Designing a minibinder against a Thalassomonas STAS domain

The target is a STAS domain-containing protein from the bacterium Thalassomonas, and the sequence used here may be a single domain of it. The binder is a 66-residue minibinder.

Target sequence: MSQIEFALSAQGGTLSGEFTRHTVPTLAANTIKKLLKNDNAVLDLKAVSGVDTAGLAWLLALVEQAEKARKEVTLKHLPEDLLKLAKLSGVDHFLPIREC

Starting binder sequence: SSEEEDAEERWLKTIAKTLLRIIKKNPKDSKLYKGAKKILKDLAEDNPKAQEVWDEFLAEEEEEED

In silico complex, binder last:
Amino acid sequence: MSQIEFALSAQGGTLSGEFTRHTVPTLAANTIKKLLKNDNAVLDLKAVSGVDTAGLAWLLALVEQAEKARKEVTLKHLPEDLLKLAKLSGVDHFLPIREC
Amino acid sequence: SSEEEDAEERWLKTIAKTLLRIIKKNPKDSKLYKGAKKILKDLAEDNPKAQEVWDEFLAEEEEEED
């Protein structure tokens, strides 16, 4: 059974599990607002196990909303499959990815 | 709660509207325009609220003819 969980952290938050069209709608509507509570947010994706276009759409929405609010967000441990999807879609340069 | 249900329904439309904002902010020949458009279309195929946003985009695209 696929699920996604969001947990607040001191730096921003974490997502765990499947990050897909079946799980994105189950995220609380205020998740992005909670993540962007501080001016610098880090979203840790190490525990994300599956991705698709809906997960990518959610991340794009996060980044755009951060830009609108004049806040910074950084994506840590972006799954390789999600990075490949972002590159195939032509949107990888929009994502604030931290590798090193 | 009914507030949570309403928020969830608006949440899917909010993602789609954010994608539309990305599309509108970028030149039509850019990768970001093309990518956000493709993603919005894919989301719309699975979600009626995203479809409403996709239809808005299509109507606006027709109005931009030379």

The site centers on the target helix that runs through T53, L56, A57, W58, L60, A61, E64 and K68. On one side lie the target's R21, P25 and A29, and on the other its G90, V91 and F94. The binder lays its first and second helices across this surface. All structures and effects on binding are a prediction model's presumably sensible estimates, and none has been measured.

Each trial makes an edit to the template, meaning the best design so far, and is compared with it. The template is initially the starting binder. Edits always refer to binder residues. Both chains have an R21, so its owner is given each time.

Trial 1 is A36L, in the second helix, and it is predicted to be harmless, with no gain over the template. The alanine only grazes the target's V91, whereas leucine reaches far enough to rest against it. At the same time, the binder's I22 loses contact with the target's L60. One hydrophobic contact may simply be traded for another. The template keeps A36.

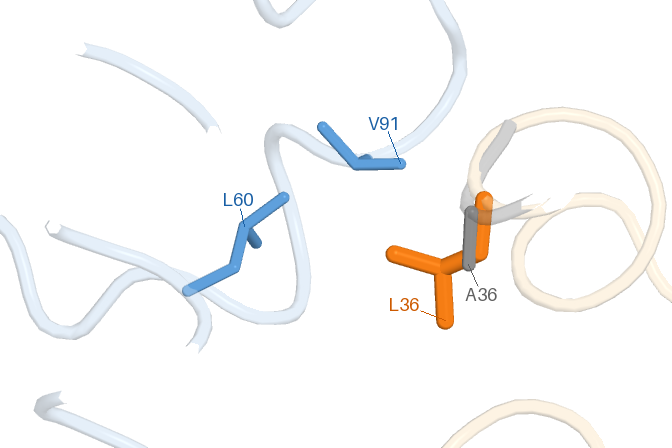
The A36L edit beside the target's L60 and V91, with the old side chain in gray, the new one in orange and target residues in blue. In every panel, a dashed line is a polar contact in that particular model; the text follows the consensus of the predictions, so the two can differ.

Trial 2 makes K31H, also in the second helix, and the modelled interaction stays about as strong. Lysine and histidine both lie against G90, in a loop of the target. Glycine offers no side chain to pair with, so a polar residue that covers this stretch of backbone may be all that is needed. The edit is not kept.

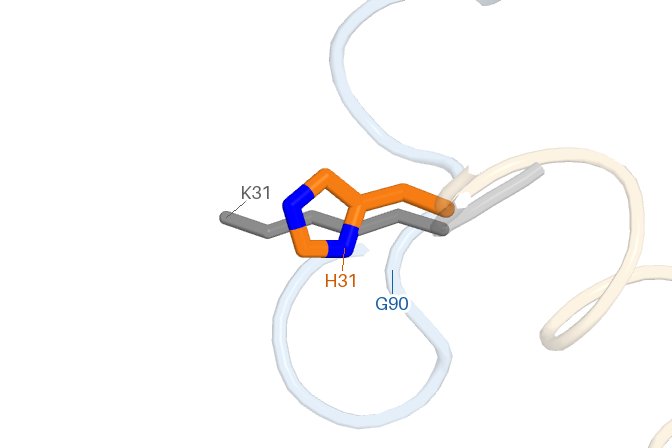
The K31H edit next to the target's G90.

With T18I in the first helix, trial 3 is about as likely to bind as the template, by the model. Threonine sits against the target's A61 and E64, and isoleucine keeps both while extending to Q65. The target's E64 and Q65 are polar, which may be why additional hydrocarbon earns nothing here. T18 stays in the template.

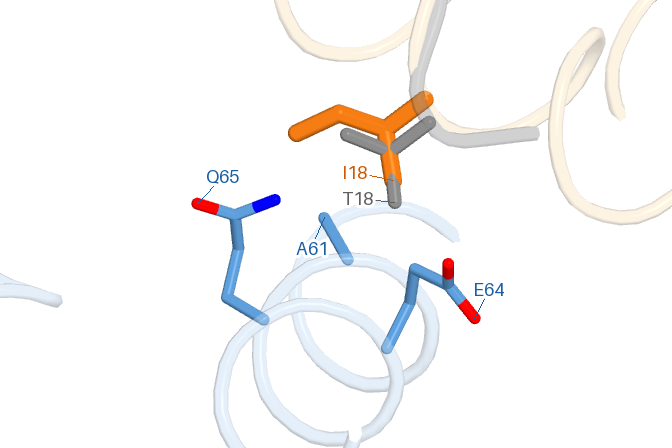
The T18I edit with the target's A61, E64 and Q65.

Trial 4, K31Y, is expected to give a weaker binder and is set aside. Tyrosine lies against the target's G90 just as lysine and histidine do, so the contacts do not explain the difference. Possibly this spot accepts a flexible chain or a small polar ring more readily than a larger, more hydrophobic one.

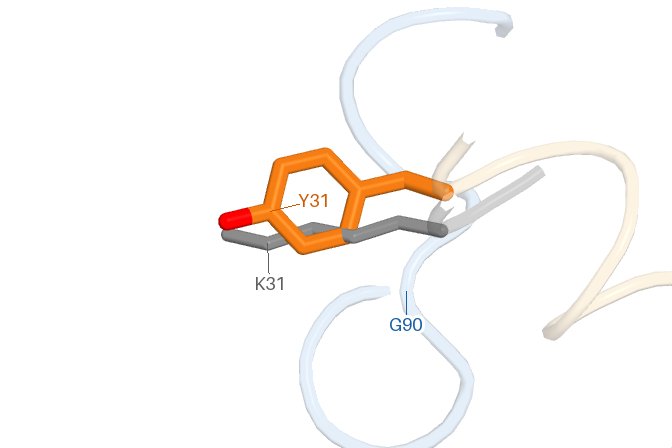
The K31Y edit next to the target's G90.

In trial 5, A7M near the start of the first helix is expected to leave affinity much as it is. Neither alanine nor methionine makes a lasting contact with the target. A longer hydrophobic side chain appears to have nothing to reach from here, and the template is unchanged.

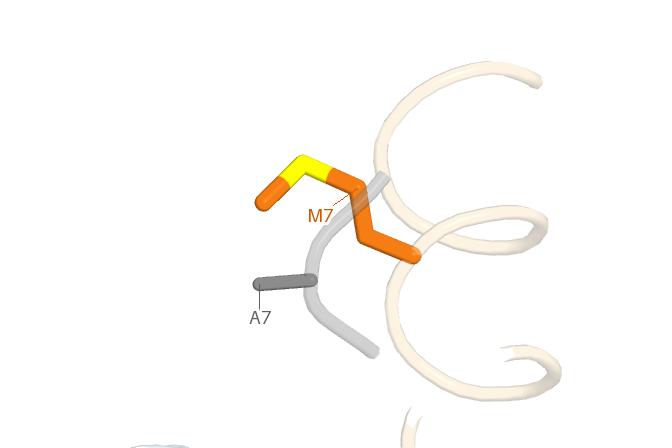
The A7M edit, with the old binder laid onto the new pose and no target residue near enough to draw.

Trial 6 tries E8Y, one residue further along, and it is predicted to be harmful. Glutamate rests on the target's P25, and so does tyrosine. Aromatic rings often stack well on proline, but this one finds no additional partner, and the contacts give no clear reason for the decline. The position may be exposed enough to prefer a charged residue. E8 is retained.

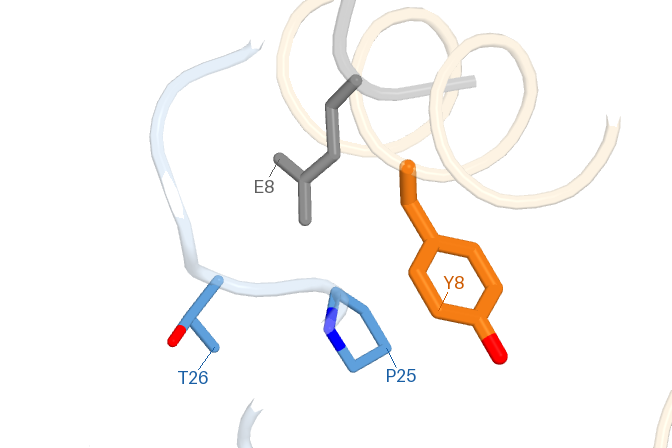
The E8Y edit near the target's P25 and T26.

The edit in trial 7 is K25L, at the far end of the first helix, and the modelled interaction gets weaker. Lysine lies against the target's E64 and forms salt bridges with E64 and E67. Leucine cannot pair with these acids and has no stable contact with the target at all. The binder's R21 settles against E64, but that apparently does not make up for the lost charge pairing. The template keeps K25.

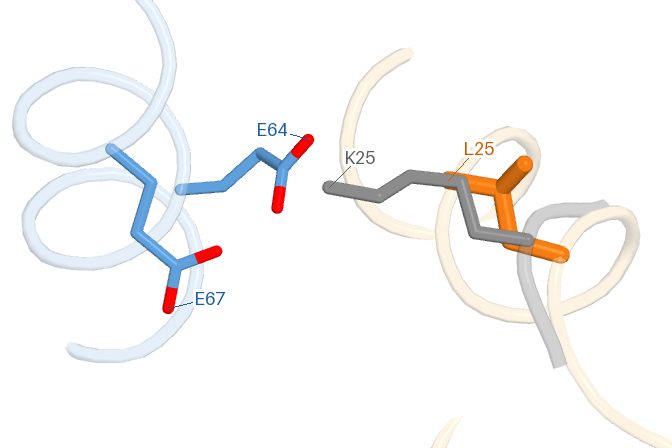
The K25L edit with the target's E64 and E67.

Trial 8 introduces E8W, which is expected to reduce affinity and is dropped. Despite its size, tryptophan contacts only the target's P25, as glutamate does. The result matches that of tyrosine and suggests that a large ring, with little to bury itself against, is a poor exchange for the charge.

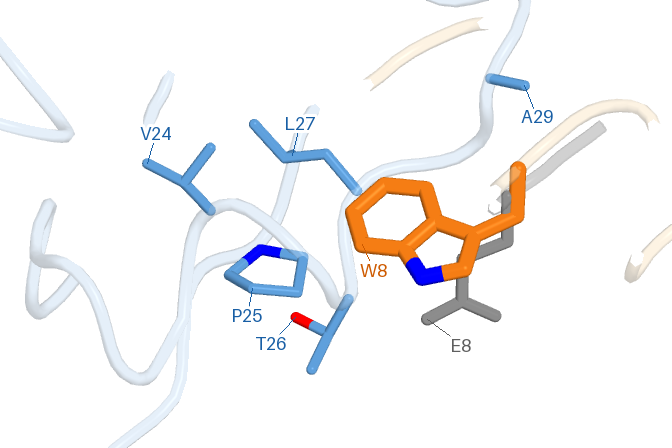
The E8W edit beside the target's V24, P25, T26, L27 and A29.

Trial 9 makes W11V in the first helix, and the design is expected to be a much stronger binder. Tryptophan lies against the target's A29, I32 and W58. Valine keeps A29, gives up I32 and W58, and picks up P25. A plausible reading is that the bulky ring is an awkward fit, while a compact hydrophobic side chain lets the helix sit comfortably against P25 and A29. A residue that reaches more of the target is not necessarily the better choice. W11V is carried forward, and this design becomes the template.

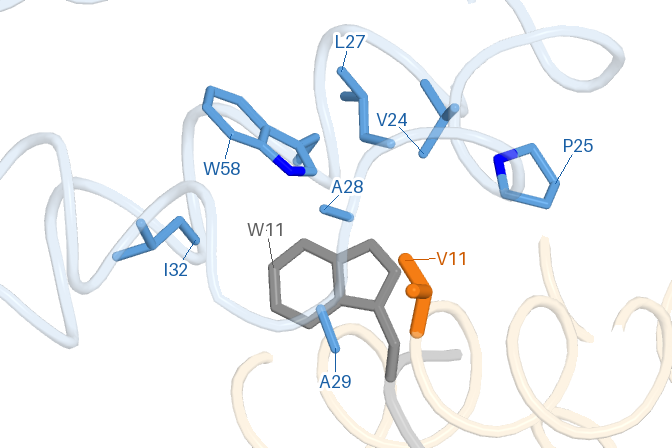
The W11V edit among the target's P25, A29, I32, W58 and their neighbors.

Trial 10 changes the same position with V11P, and by the model this design is less likely to bind than the new template. Proline still touches the target's P25 but loses A29, while the binder's L43 gains a contact with the target's A57. Proline also lacks the backbone NH that a helix uses for hydrogen bonding, so it may distort the first helix as well as covering less of the patch. V11 stays.

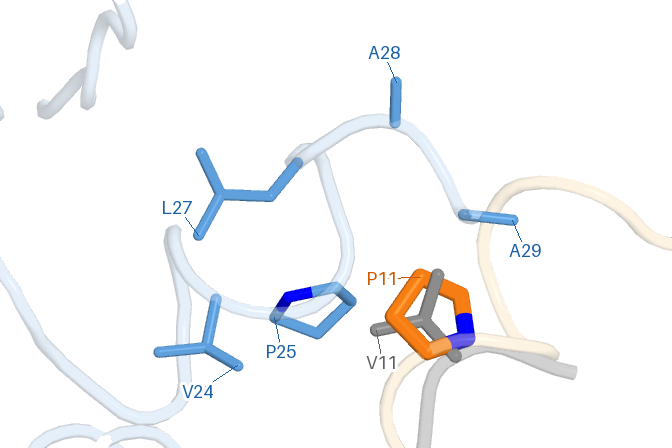
The V11P edit with the target's V24, P25, L27, A28 and A29.

R21Q, in the binder's first helix, is the edit of trial 11 and is predicted to be neutral. The binder's arginine forms a salt bridge with the target's E64, but it also lies against the target's K68, bringing like charges together. Glutamine gives up the salt bridge and makes a hydrogen bond to K68. Losing an attraction while relieving a repulsion could account for the even result. The template keeps the arginine.

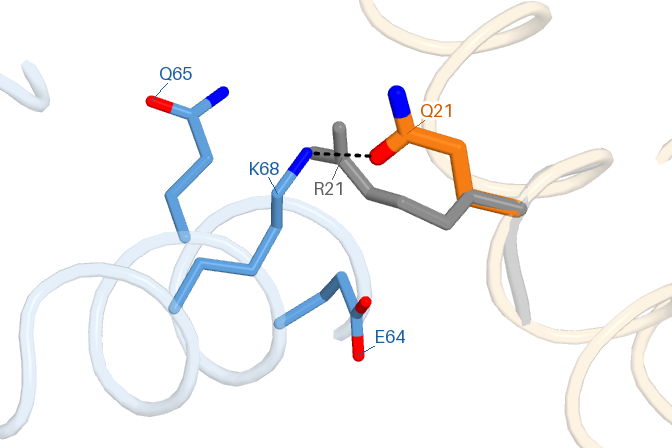
The binder's R21Q edit with the target's E64, Q65 and K68.

In trial 12, A36W is predicted to be very harmful. Where alanine just brushes the target's V91, tryptophan presses against L60, V91 and F94. That looks like a good hydrophobic match, but other contacts disappear: the binder's R21 leaves the target's K68, its I22 leaves L60, and its K31 leaves G90. The ring probably acts as a wedge that displaces both helices. Since leucine is tolerated in trial 1, the space seems to have room for a medium side chain but not one this large. The edit is discarded.

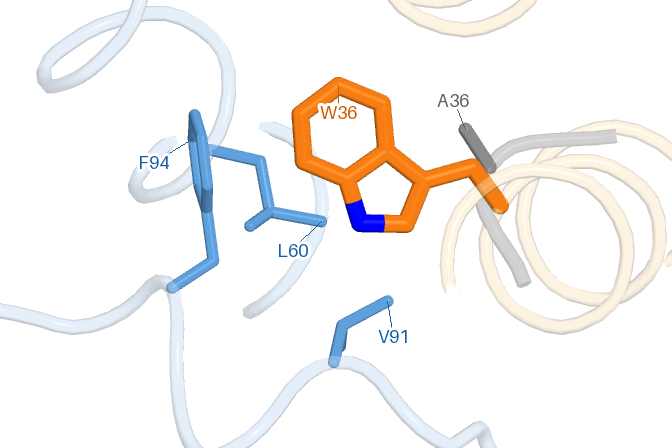
The A36W edit against the target's L60, V91 and F94.

Trial 13 is I15L, in the middle of the first helix, and the modelled interaction gets much weaker. Isoleucine sits on the target's A57, W58 and A61, while leucine keeps A57 and W58 but misses A61. The binder's V11 also loses the target's A29, its L19 loses L60, and its R21 loses K68. The two side chains have the same atoms, but isoleucine branches closer to the backbone. That shape seems to fit the shallow surface formed by the target's alanines and to hold the rest of the helix in position. I15 remains.

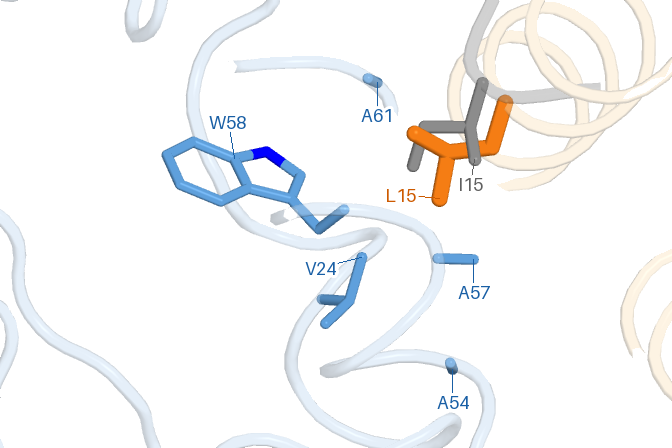
The I15L edit with the target's V24, A54, A57, W58 and A61.

For trial 14, D46E at the end of the second helix is expected to make little difference to affinity. Aspartate forms a salt bridge with the target's R21. The longer glutamate keeps that bridge and also lies along the arginine, while the binder's D42 loses its own bridge to the same residue. Either acid appears able to serve this positive charge, and the template stays as it is.

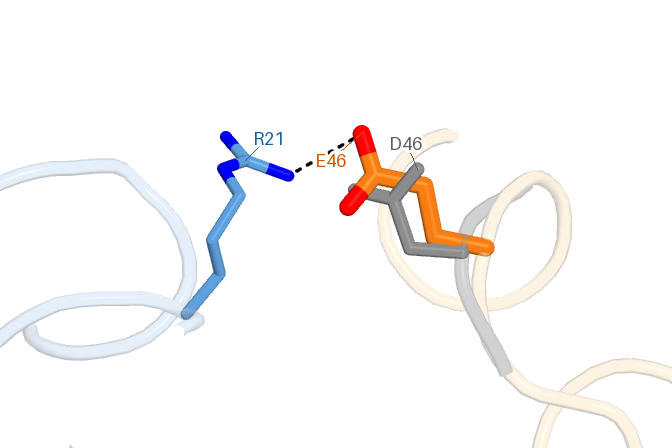
The D46E edit facing the target's R21.

Trial 15 tests E8L, and the result is expected to be a weaker binder. Leucine keeps the contact with the target's P25 and adds T26, while further along the helix the binder's R21 loses its salt bridge to the target's E64. That loss is a doubtful explanation, because R21Q gives up the same bridge with no net cost. Leucine, tyrosine and tryptophan all replace a charge with a hydrophobic group, which seems the likelier common cause. The edit is not adopted.

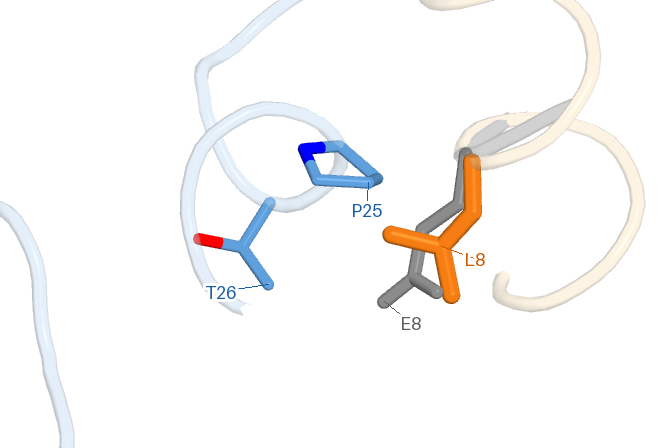
The E8L edit beside the target's P25 and T26.

With G35K in the second helix, trial 16 is far less likely to bind, by the model. Glycine lightly touches the target's S89 and V91. The lysine variant cannot be placed on the target with any confidence, so its contacts are unknown. The helix presumably passes so close to the target here that a long, charged side chain has nowhere to go. The template keeps G35.

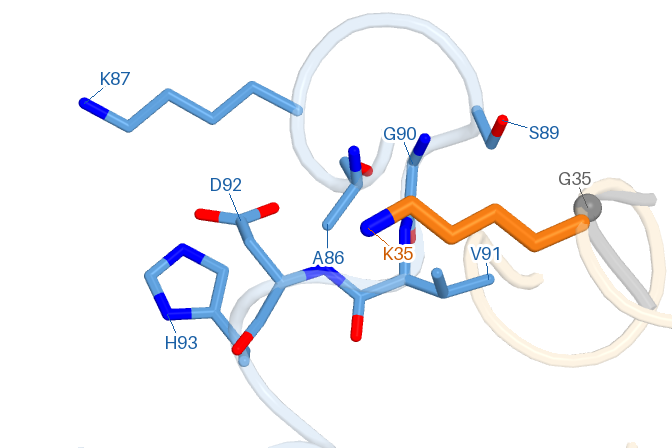
The G35K variant laid onto the earlier design's pose, near the target's S89, G90, V91 and their neighbors.

Trial 17 makes L19I in the first helix, which is predicted to be harmless but no help. Leucine rests on the target's L60, and isoleucine reaches both L60 and A57, while the binder's K31 comes away from the target's G90. This position seems to accept either branching pattern, unlike position 15 a turn away. The edit is not carried forward.

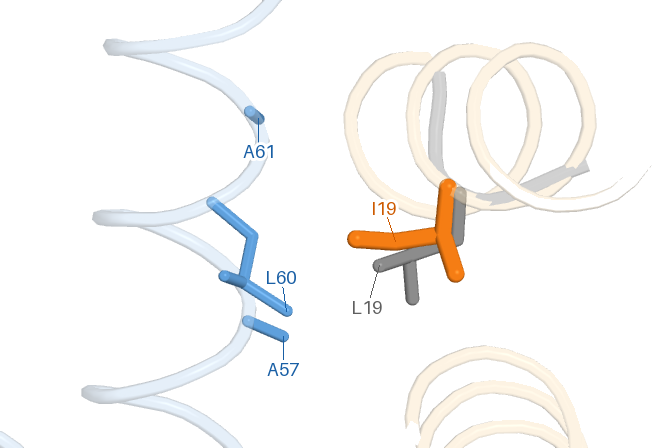
The L19I edit with the target's A57, L60 and A61.

In trial 18, E8R leaves the modelled interaction essentially unchanged. Arginine touches the target's P25 and T26, and the binder's D42 loses its salt bridge with the target's R21. Leucine reaches the same target residues and fares worse, so those contacts do not decide the outcome. Taken together, the variants suggest that position 8 prefers a charged, water-compatible side chain of either sign. The template keeps E8.

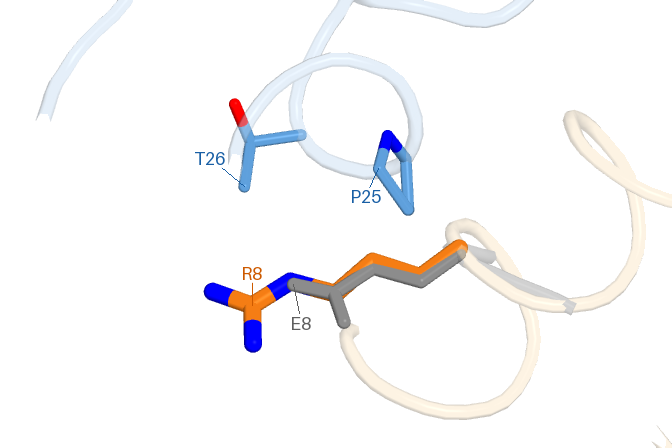
The E8R edit beside the target's P25 and T26.

Trial 19 is T18S, and it is expected to enhance affinity. Serine keeps threonine's contacts with the target's A61 and E64 and adds hydrogen bonds to E64 and Q65. Elsewhere, the binder's R21 no longer rests on the target's K68, its K25 no longer rests on E64, and its D42 loses the salt bridge to the target's R21. Without threonine's methyl group, the hydroxyl may be freer to point toward its polar partners. This reading also fits T18I, since neither threonine nor isoleucine makes those hydrogen bonds and the two fare alike. T18S is carried into the template.

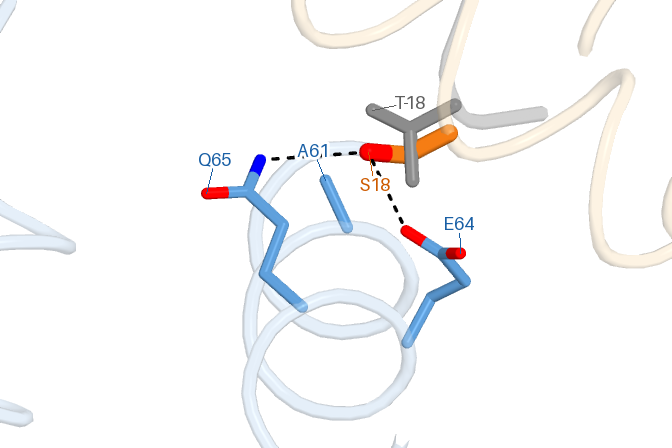
The T18S edit with the target's A61, E64 and Q65.

The best design overall is the starting binder with W11V and T18S. It is expected to be a much stronger binder than the start, and its interface is predicted with confidence.

Final binder sequence: SSEEEDAEERVLKTIAKSLLRIIKKNPKDSKLYKGAKKILKDLAEDNPKAQEVWDEFLAEEEEEED

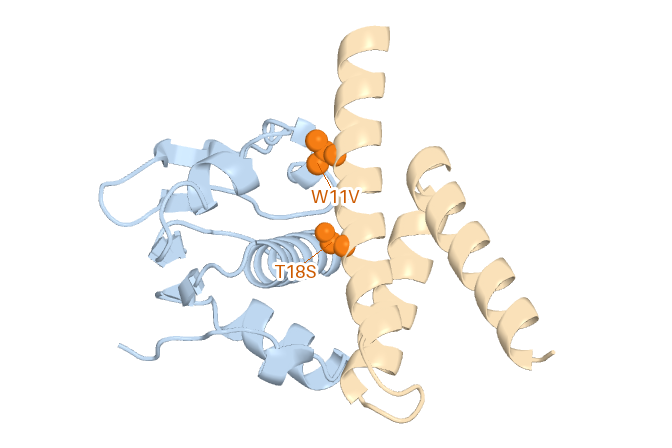
The whole final complex, with the target in pale blue, the binder in pale orange and the side chains that differ from the start as orange spheres.

For this target, the predictions favor a close hydrophobic fit made with modestly sized side chains. Binder position 15 wants isoleucine on the target's A57, W58 and A61, where even leucine is a poor substitute. Position 11 does best with the compact valine against the target's P25 and A29, and position 19 takes leucine or isoleucine against the target's L60. The binder's L12, I22, L32 and I39 complete the hydrophobic face over the target's P25, L56, A57, L60, V91 and F94, although no trial varies them.

Around that core, the predictions favor polar residues. Serine at binder position 18 hydrogen bonds to the target's E64 and Q65, either acid at position 46 pairs with the target's R21, and arginine or glutamine suits position 21. Position 8 does best with a charged side chain, and position 31 with lysine or histidine. Lysine is preferred to leucine at position 25, though its salt bridges are not a steady feature of the final interface.

The predictions argue most strongly against bulk where the helices come close to the target, so binder position 35 is best left as glycine, and tryptophan is best avoided at positions 11 and 36. They also disfavor proline at position 11, tyrosine at position 31 and hydrophobic side chains at position 8.